The target was a bacterial PIN domain-containing protein.

Target sequence: MSKFVVDASAFLAYLRDEQGADIVENALINGCYISIINWVEVLSKIVDLGENPEEIIQKLKNEGILGNILIIIDCNEEDAITIALLRALTKSVGLSLGDRACLALGKRLNIPVLTADKIWSSLSVGVAITVIR

Starting binder sequence: SLEAEIAAADSRRAYAAMGMILEIMQSEALAEEMAKLVEEEDGMLSMQALRESILRFLRRDPNFNQEKINKVWKVLRDQQDMLDADIAELRQ

Predicted complex (target, then binder):
Amino acid sequence: MSKFVVDASAFLAYLRDEQGADIVENALINGCYISIINWVEVLSKIVDLGENPEEIIQKLKNEGILGNILIIIDCNEEDAITIALLRALTKSVGLSLGDRACLALGKRLNIPVLTADKIWSSLSVGVAITVIR
Amino acid sequence: SLEAEIAAADSRRAYAAMGMILEIMQSEALAEEMAKLVEEEDGMLSMQALRESILRFLRRDPNFNQEKINKVWKVLRDQQDMLDADIAELRQ
């Protein structure tokens, strides 16, 4: 069973029980990583929806997800270089900073990326990408 | 066959993990869930099925303290690491 780096779209699909949530759950039980940048995006979406991010964090800790099967990874200088280089490689698609941070983490860890965004399936950026829906 | 040997190794690690988890949690409800799981798996419990069942159980019952939850997931990680080593050895 392979490990995944998840982006915000995939993890939000799990949290909100959207199409593909079962695929994300299967990935989580085998161990996932998420960039701190994408974690900010998850928490930002929770705030936008009018929910309390601190309550969601506590629930995820109580389930053993956060800190055990989903590990938040800090962005480092190696990632910064990769994120900058990915801007050029993904210019035609216009990936956000967060998208490129996710891909950079996948490249650094040599671990495939899991996303809900079908556009990512067309990318050739040196990391395997799986789309959940 | 190699597939059968892997399944047997998987089952041995899963049963070891289940026993340790039951000791940590001290929960009759979890013990009932584990008995149902073993029956559903026809006695061939896998690490995957065990992890799925533990996550489902923890989502339903938020009352366990964090230290126990962390220990449960550590058992699952450690036994999975041992299983991965068992599989690598079998594939030599």

All structures and binding effects described here were predicted by a model, not measured in a laboratory.

## Mutant 1: N70S

N70, on binder helix 4, hydrogen-bonded to target N68. From what the model said, N70S likely had no effect on binding, and the parent was kept. Serine only grazed N68, and binder R77 also lost its bond there, suggesting that neither bond contributed much.

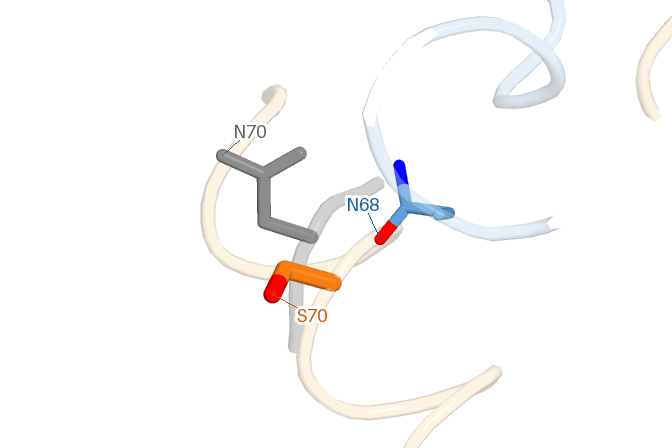
N70S beside target N68, with the old side chain gray, the new one orange and target residues blue. Only one of the repeated predictions is pictured each time, with dashes for its possible hydrogen bonds; a bond that most other predictions lack is treated as absent in the text.

## Mutant 2: E52K

E52, on binder helix 3, rested against target I29. With E52K, the binder was predicted to bind far more avidly, and this mutant became the parent. Lysine kept that contact and hydrogen-bonded to target N26, while binder R56 gained a salt bridge to target E25. A positive charge probably suited this acidic neighborhood better.

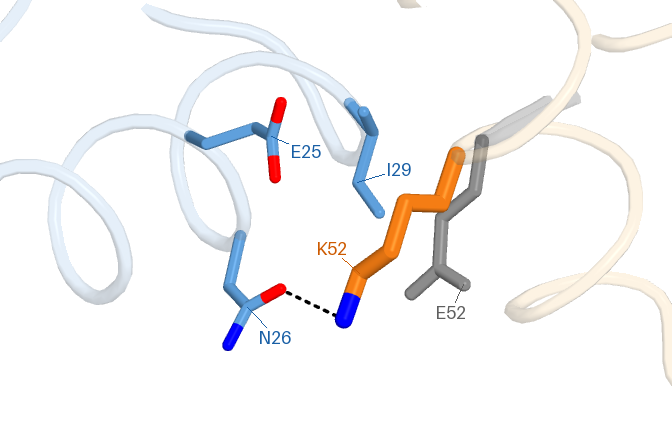
E52K with target E25, N26 and I29.

## Mutant 3: L55N+Q66R

Binder L55, on helix 3, packed against target I29, I65 and I69, while loop residue Q66 bonded to the backbone of target K61. In the prediction, L55N+Q66R greatly weakened binding and was dropped. Asparagine bonded to target Y14 but left I65 and I69; arginine bonded to target Q58 and N62. Lost hydrophobic packing was a plausible cause, though the mutations were not separated.

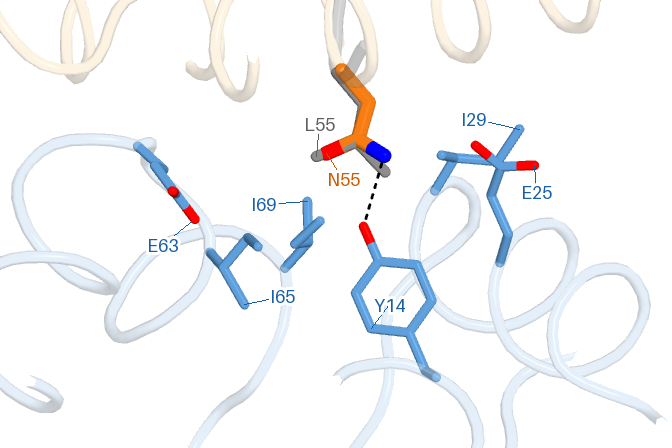
L55N with target Y14, E25, I29, E63, I65 and I69.

## Mutant 4: L58R

Binder L58, on helix 3, lay against target E63. Once L58R was introduced, the design became a much weaker binder in the model and was set aside. Arginine formed a salt bridge with E63, but binder R59 lost its contacts with target Y14 and its packing against E63. The adjacent arginines may have competed for room.

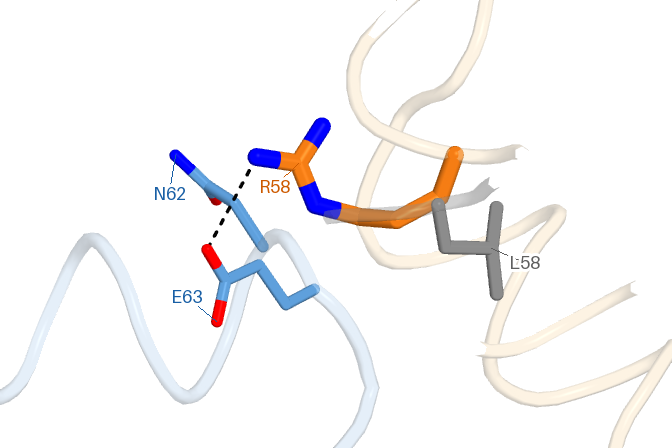
L58R with target N62 and E63.

## Mutant 5: I69S

The binder's I69, on helix 4, touched target N62. With I69S, the predicted hold on the target tightened greatly, making this the new parent. Serine hydrogen-bonded to the backbone of target K61, N62 and G64, and binder W73 gained a bond to the backbone of target E63. A small hydroxyl group apparently matched this exposed backbone better than a branched hydrocarbon.

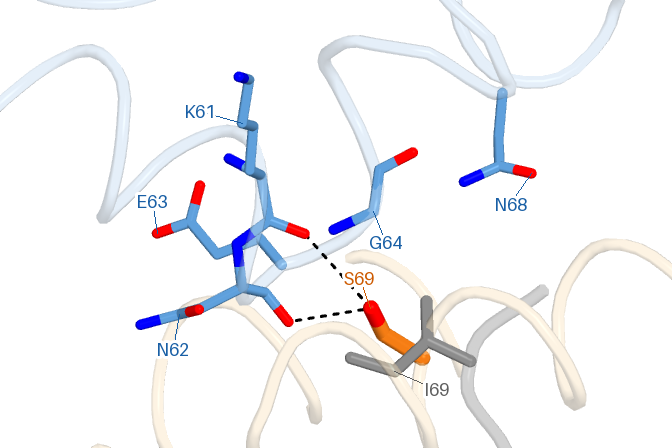
I69S with target K61, N62, E63, G64 and N68.

## Mutant 6: Q48T

Binder Q48, on helix 3, leaned on target I29. According to the model, Q48T likely left binding unchanged, so the parent stayed. The shorter threonine scarcely reached I29, implying that this contact was dispensable.

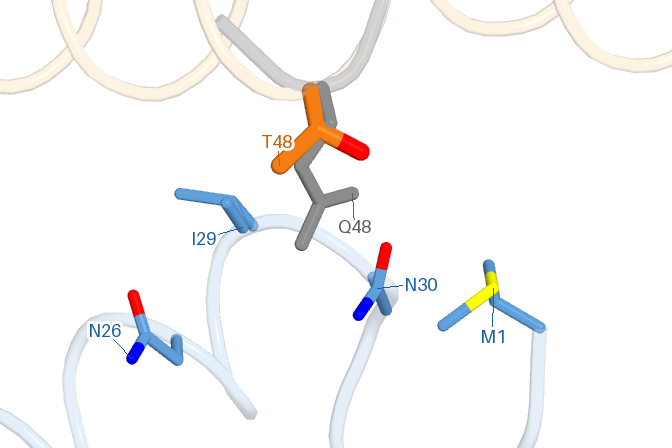
Q48T with target M1, N26, I29 and N30.

## Mutant 7: W73L

Binder W73, on helix 4, covered target G64, N68 and I69 and bonded to the E63 backbone. With W73L, the binder was expected to bind far less avidly, and tryptophan stayed. The model could not place this mutant reliably, leaving its contacts unknown. Leucine presumably could not replace the broad ring against the target loop.

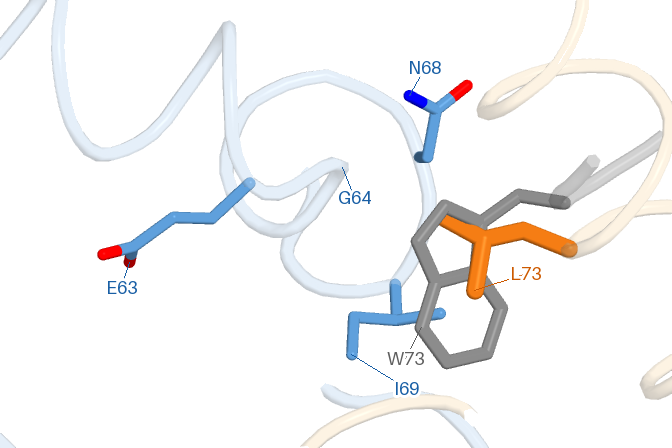
W73L with target E63, G64, N68 and I69.

## Mutant 8: L55Y

Binder L55 sat among target I29, I65 and I69. As modelled, L55Y weakened binding and was not kept. Tyrosine retained those contacts and added hydrogen bonds to target Y14 and E25, but binder Q48, R51 and R56 each lost a contact. The ring's bulk may have disturbed its neighbors enough to outweigh the new bonds.

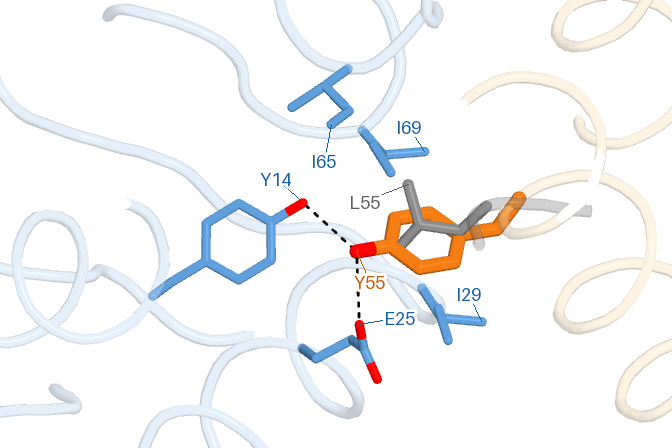
L55Y with target Y14, E25, I29, I65 and I69.

## Mutant 9: R77Y

Binder R77, on helix 4, only brushed target N68. Once R77Y was introduced, the design became a weaker predicted binder, and the parent remained. Tyrosine packed against N68 and bonded to its backbone, while binder S69 and W73 lost bonds to the backbone of target G64 and E63, respectively. Those bonds were probably worth more.

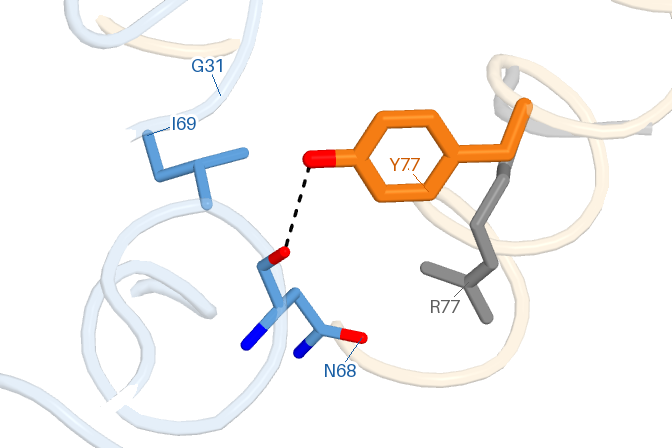
R77Y with target G31, N68 and I69.

## Mutant 10: R56M

Binder R56, on helix 3, lay against target E25 and formed a salt bridge with it. With R56M, the computed hold on the target loosened, so arginine was retained. Uncharged methionine hardly touched E25, suggesting that the charge pair mattered.

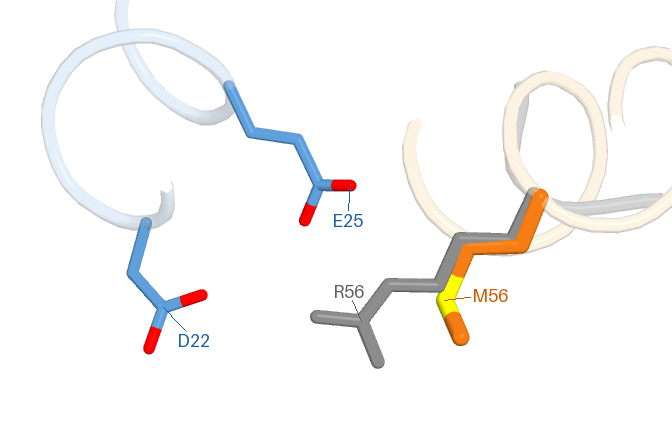
R56M with target D22 and E25.

## Mutant 11: L55F

Binder L55 contacted the hydrophobic patch of target I29, I65 and I69. From what the model said, L55F likely diminished binding sharply, and it was discarded. Phenylalanine additionally reached target Y14, E25 and L28, but binder Q48, R51 and R56 lost the same contacts as with tyrosine. Again, a ring seemed to fit poorly despite touching more of the target.

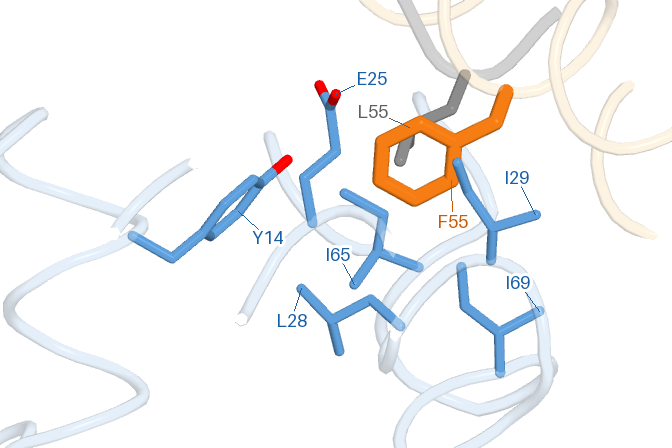
L55F with target Y14, E25, L28, I29, I65 and I69.

## Mutant 12: S69Q

Binder S69 bonded to the backbone of target K61, N62 and G64. With S69Q, the binder was predicted to bind much less avidly, so serine stayed. Glutamine kept the bonds to N62 and G64 but not K61, and binder Q66 lost its contacts with target Q58 and K61. Polarity alone seemed insufficient; the side chain probably also had to be small.

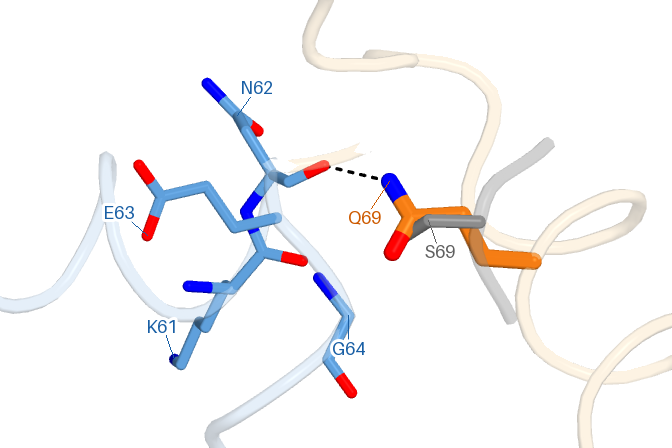
S69Q with target K61, N62, E63 and G64.

## Mutant 13: L58N+S69Y

Binder L58 rested on target E63, while binder S69 bonded to the surrounding target backbone. In the model, L58N+S69Y greatly weakened binding and was dropped. Asparagine bonded to the E63 backbone, whereas tyrosine lay against E63 without any of serine's bonds. Their loss could explain the result, although L58N may also have contributed.

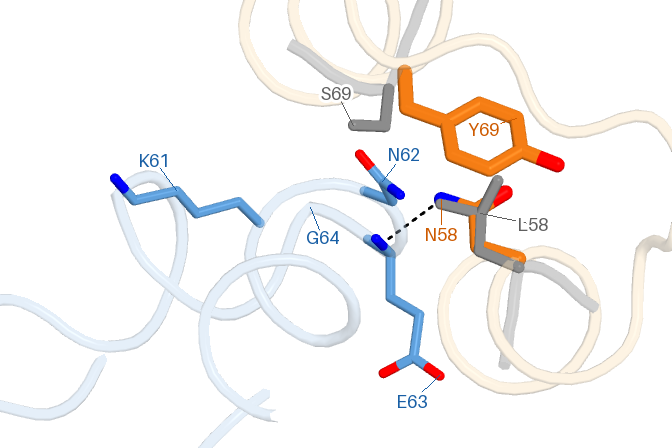
L58N+S69Y with target K61, N62, E63 and G64.

## Mutant 14: K52H+R59Y

On binder helix 3, K52 bonded to target N26 and touched I29; R59 bonded to target Y14, touched I65 and formed a salt bridge with E63. Once K52H+R59Y was introduced, the design became a far weaker predicted binder and was not kept. Histidine preserved lysine's contacts, but tyrosine only skimmed target K59 and E63. Losing arginine's contacts or lysine's charge could each have hurt.

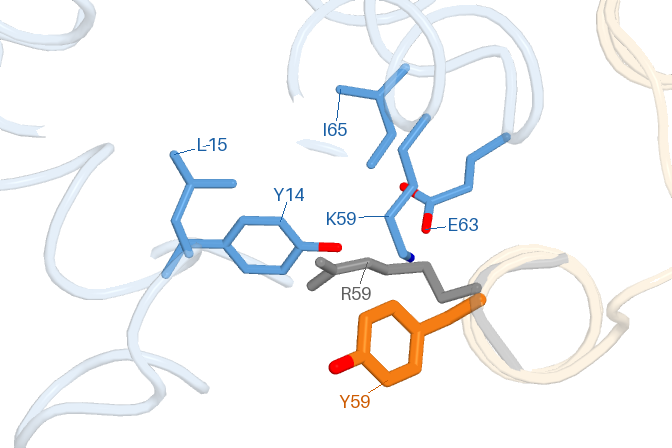
R59Y with target Y14, L15, K59, E63 and I65.

## Mutant 15: R51K+F64V

Binder R51, on helix 3, packed against target I29 and bonded to its backbone and to N30; loop residue F64 grazed target N62. With R51K+F64V, the modelled hold tightened, and this became the parent. Lysine gave up the backbone bond, valine settled against N62, and binder R56 gained a salt bridge to target D22. The binder may have seated better, but neither mutation could be credited alone.

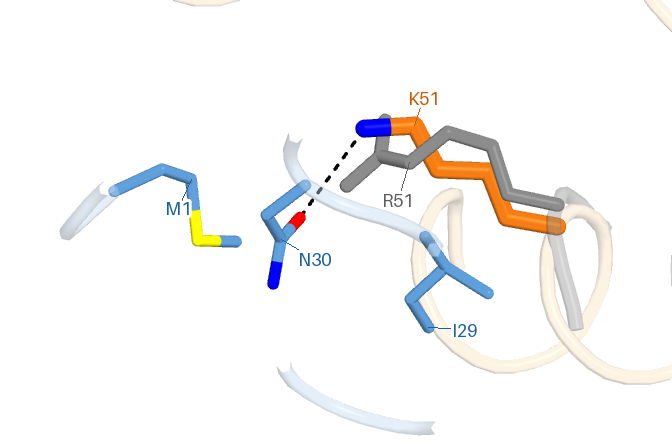
R51K with target M1, I29 and N30.

## Mutant 16: W73Y+D86E

On binder helix 4, W73 covered target G64, N68 and I69 and bonded to the E63 backbone, while D86 made no lasting contact. According to the model, W73Y+D86E likely had no effect on binding, and the parent stayed. Tyrosine kept the packing without the bond, and E86 remained unengaged. Set beside W73L, this suggested that the aromatic surface mattered most.

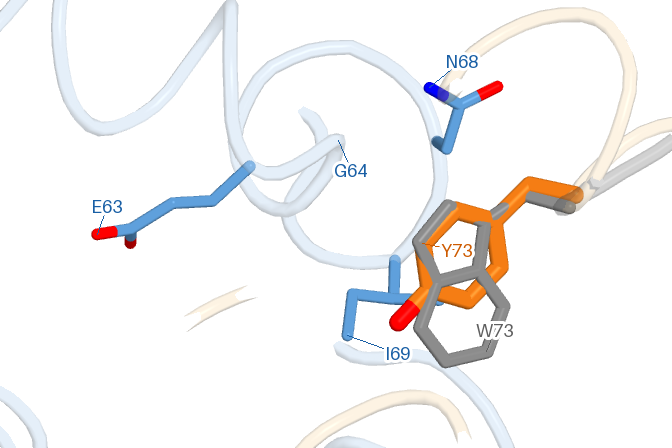
W73Y with target E63, G64, N68 and I69.

## Mutant 17: L55M

Binder L55 still nestled against target I29, I65 and I69. With L55M, the binder was expected to bind less avidly, so leucine remained. Methionine kept I29 but traded I65 and I69 for target Y14, E25 and L28, and binder R59 lost its salt bridge to target E63. Leucine's compact shape apparently mattered alongside its hydrophobicity.

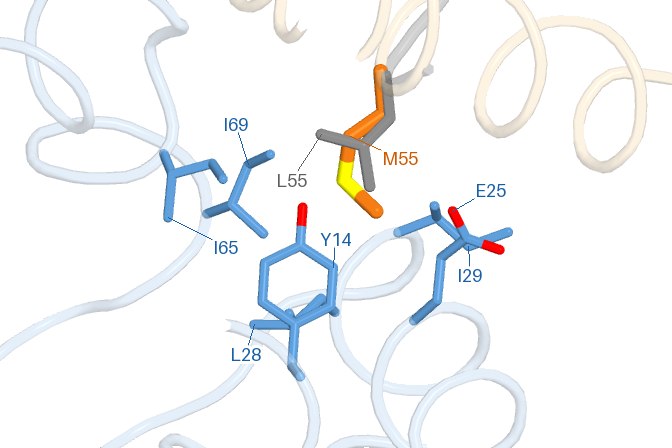
L55M with target Y14, E25, L28, I29, I65 and I69.

## Mutant 18: K52E+N65F

Binder K52 now formed a salt bridge with target D22, touched E25 and bonded to N26; loop residue N65 scarcely reached target N62. As computed, K52E+N65F weakened binding and was set aside. Glutamate lost lysine's bonds and sat near the negative E25, while phenylalanine stayed marginal. Repulsion was the likely cause, consistent with E52K earlier, though N65F was not tested alone.

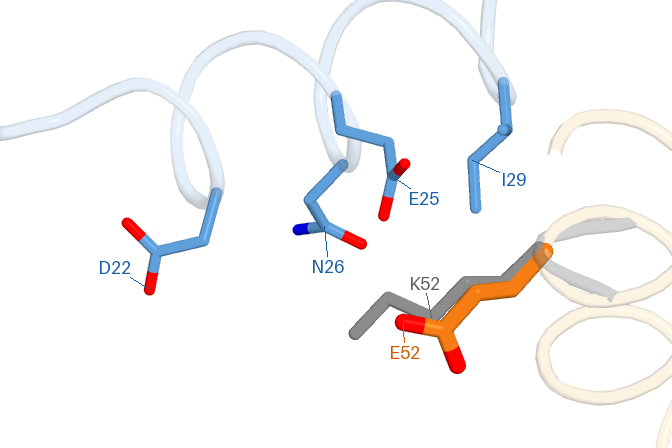
K52E with target D22, E25, N26 and I29.

## Mutant 19: Q66A+N70D

Binder Q66 bonded to target Q58 and touched K61, while binder N70 bonded to target N68. With Q66A+N70D, the predicted hold was essentially unchanged, and the parent was kept. Alanine only brushed target K61 and N62, and aspartate preserved the N68 bond. Glutamine's contacts seemed expendable, unless the two mutations offset each other.

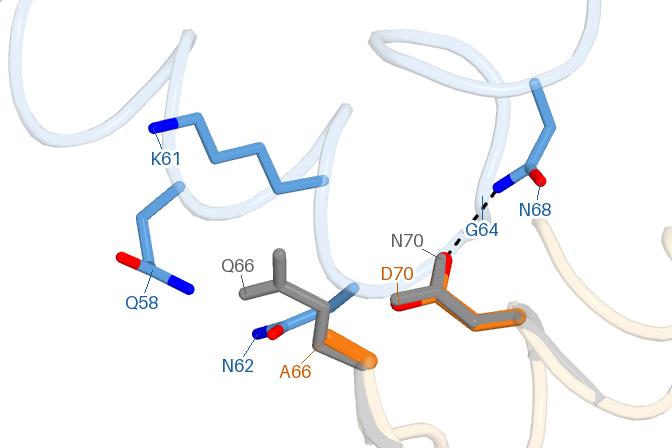
Q66A+N70D with target Q58, K61, N62, G64 and N68.

## What the predictions favored

The best design was mutant 15, which carried R51K+E52K+F64V+I69S. It had a confidently modelled interface and was predicted to bind far better than the start.

Final binder sequence: SLEAEIAAADSRRAYAAMGMILEIMQSEALAEEMAKLVEEEDGMLSMQALKKSILRFLRRDPNVNQEKSNKVWKVLRDQQDMLDADIAELRQ

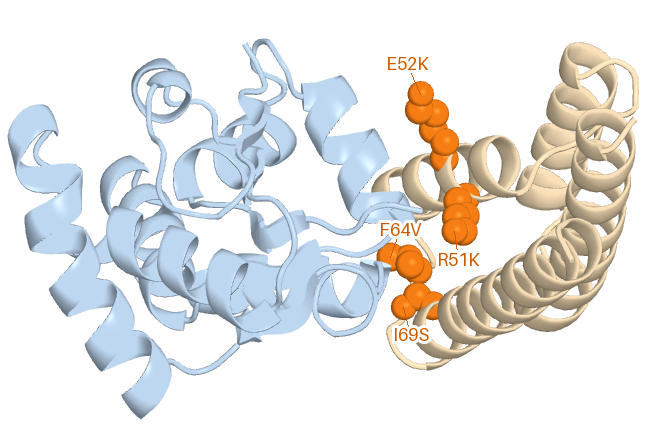
The final complex, with the target pale blue, the binder pale orange and side chains that differ from the start as orange spheres.

On binder helix 3, the predictions favored positive side chains at 52 and 56, facing target D22 and E25, and leucine at 55 against target I29, I65 and I69. Keeping binder L58 and R59, near target E63, was also favored, although R59 was changed only in a pair. On helix 4, they favored a small hydrogen-bonding serine at 69 against the target backbone, and tryptophan or tyrosine at 73 over target G64, N68 and I69. Binder K51 and V64 helped as a pair, while positions 48, 66 and 70 tolerated some change.

The predictions disfavored aromatic residues or methionine at binder position 55, loss of positive charge at 52 or 56, arginine at 58, larger residues at 69, leucine at 73 and tyrosine at 77. Added contacts often failed to help when they came at the expense of neighboring ones.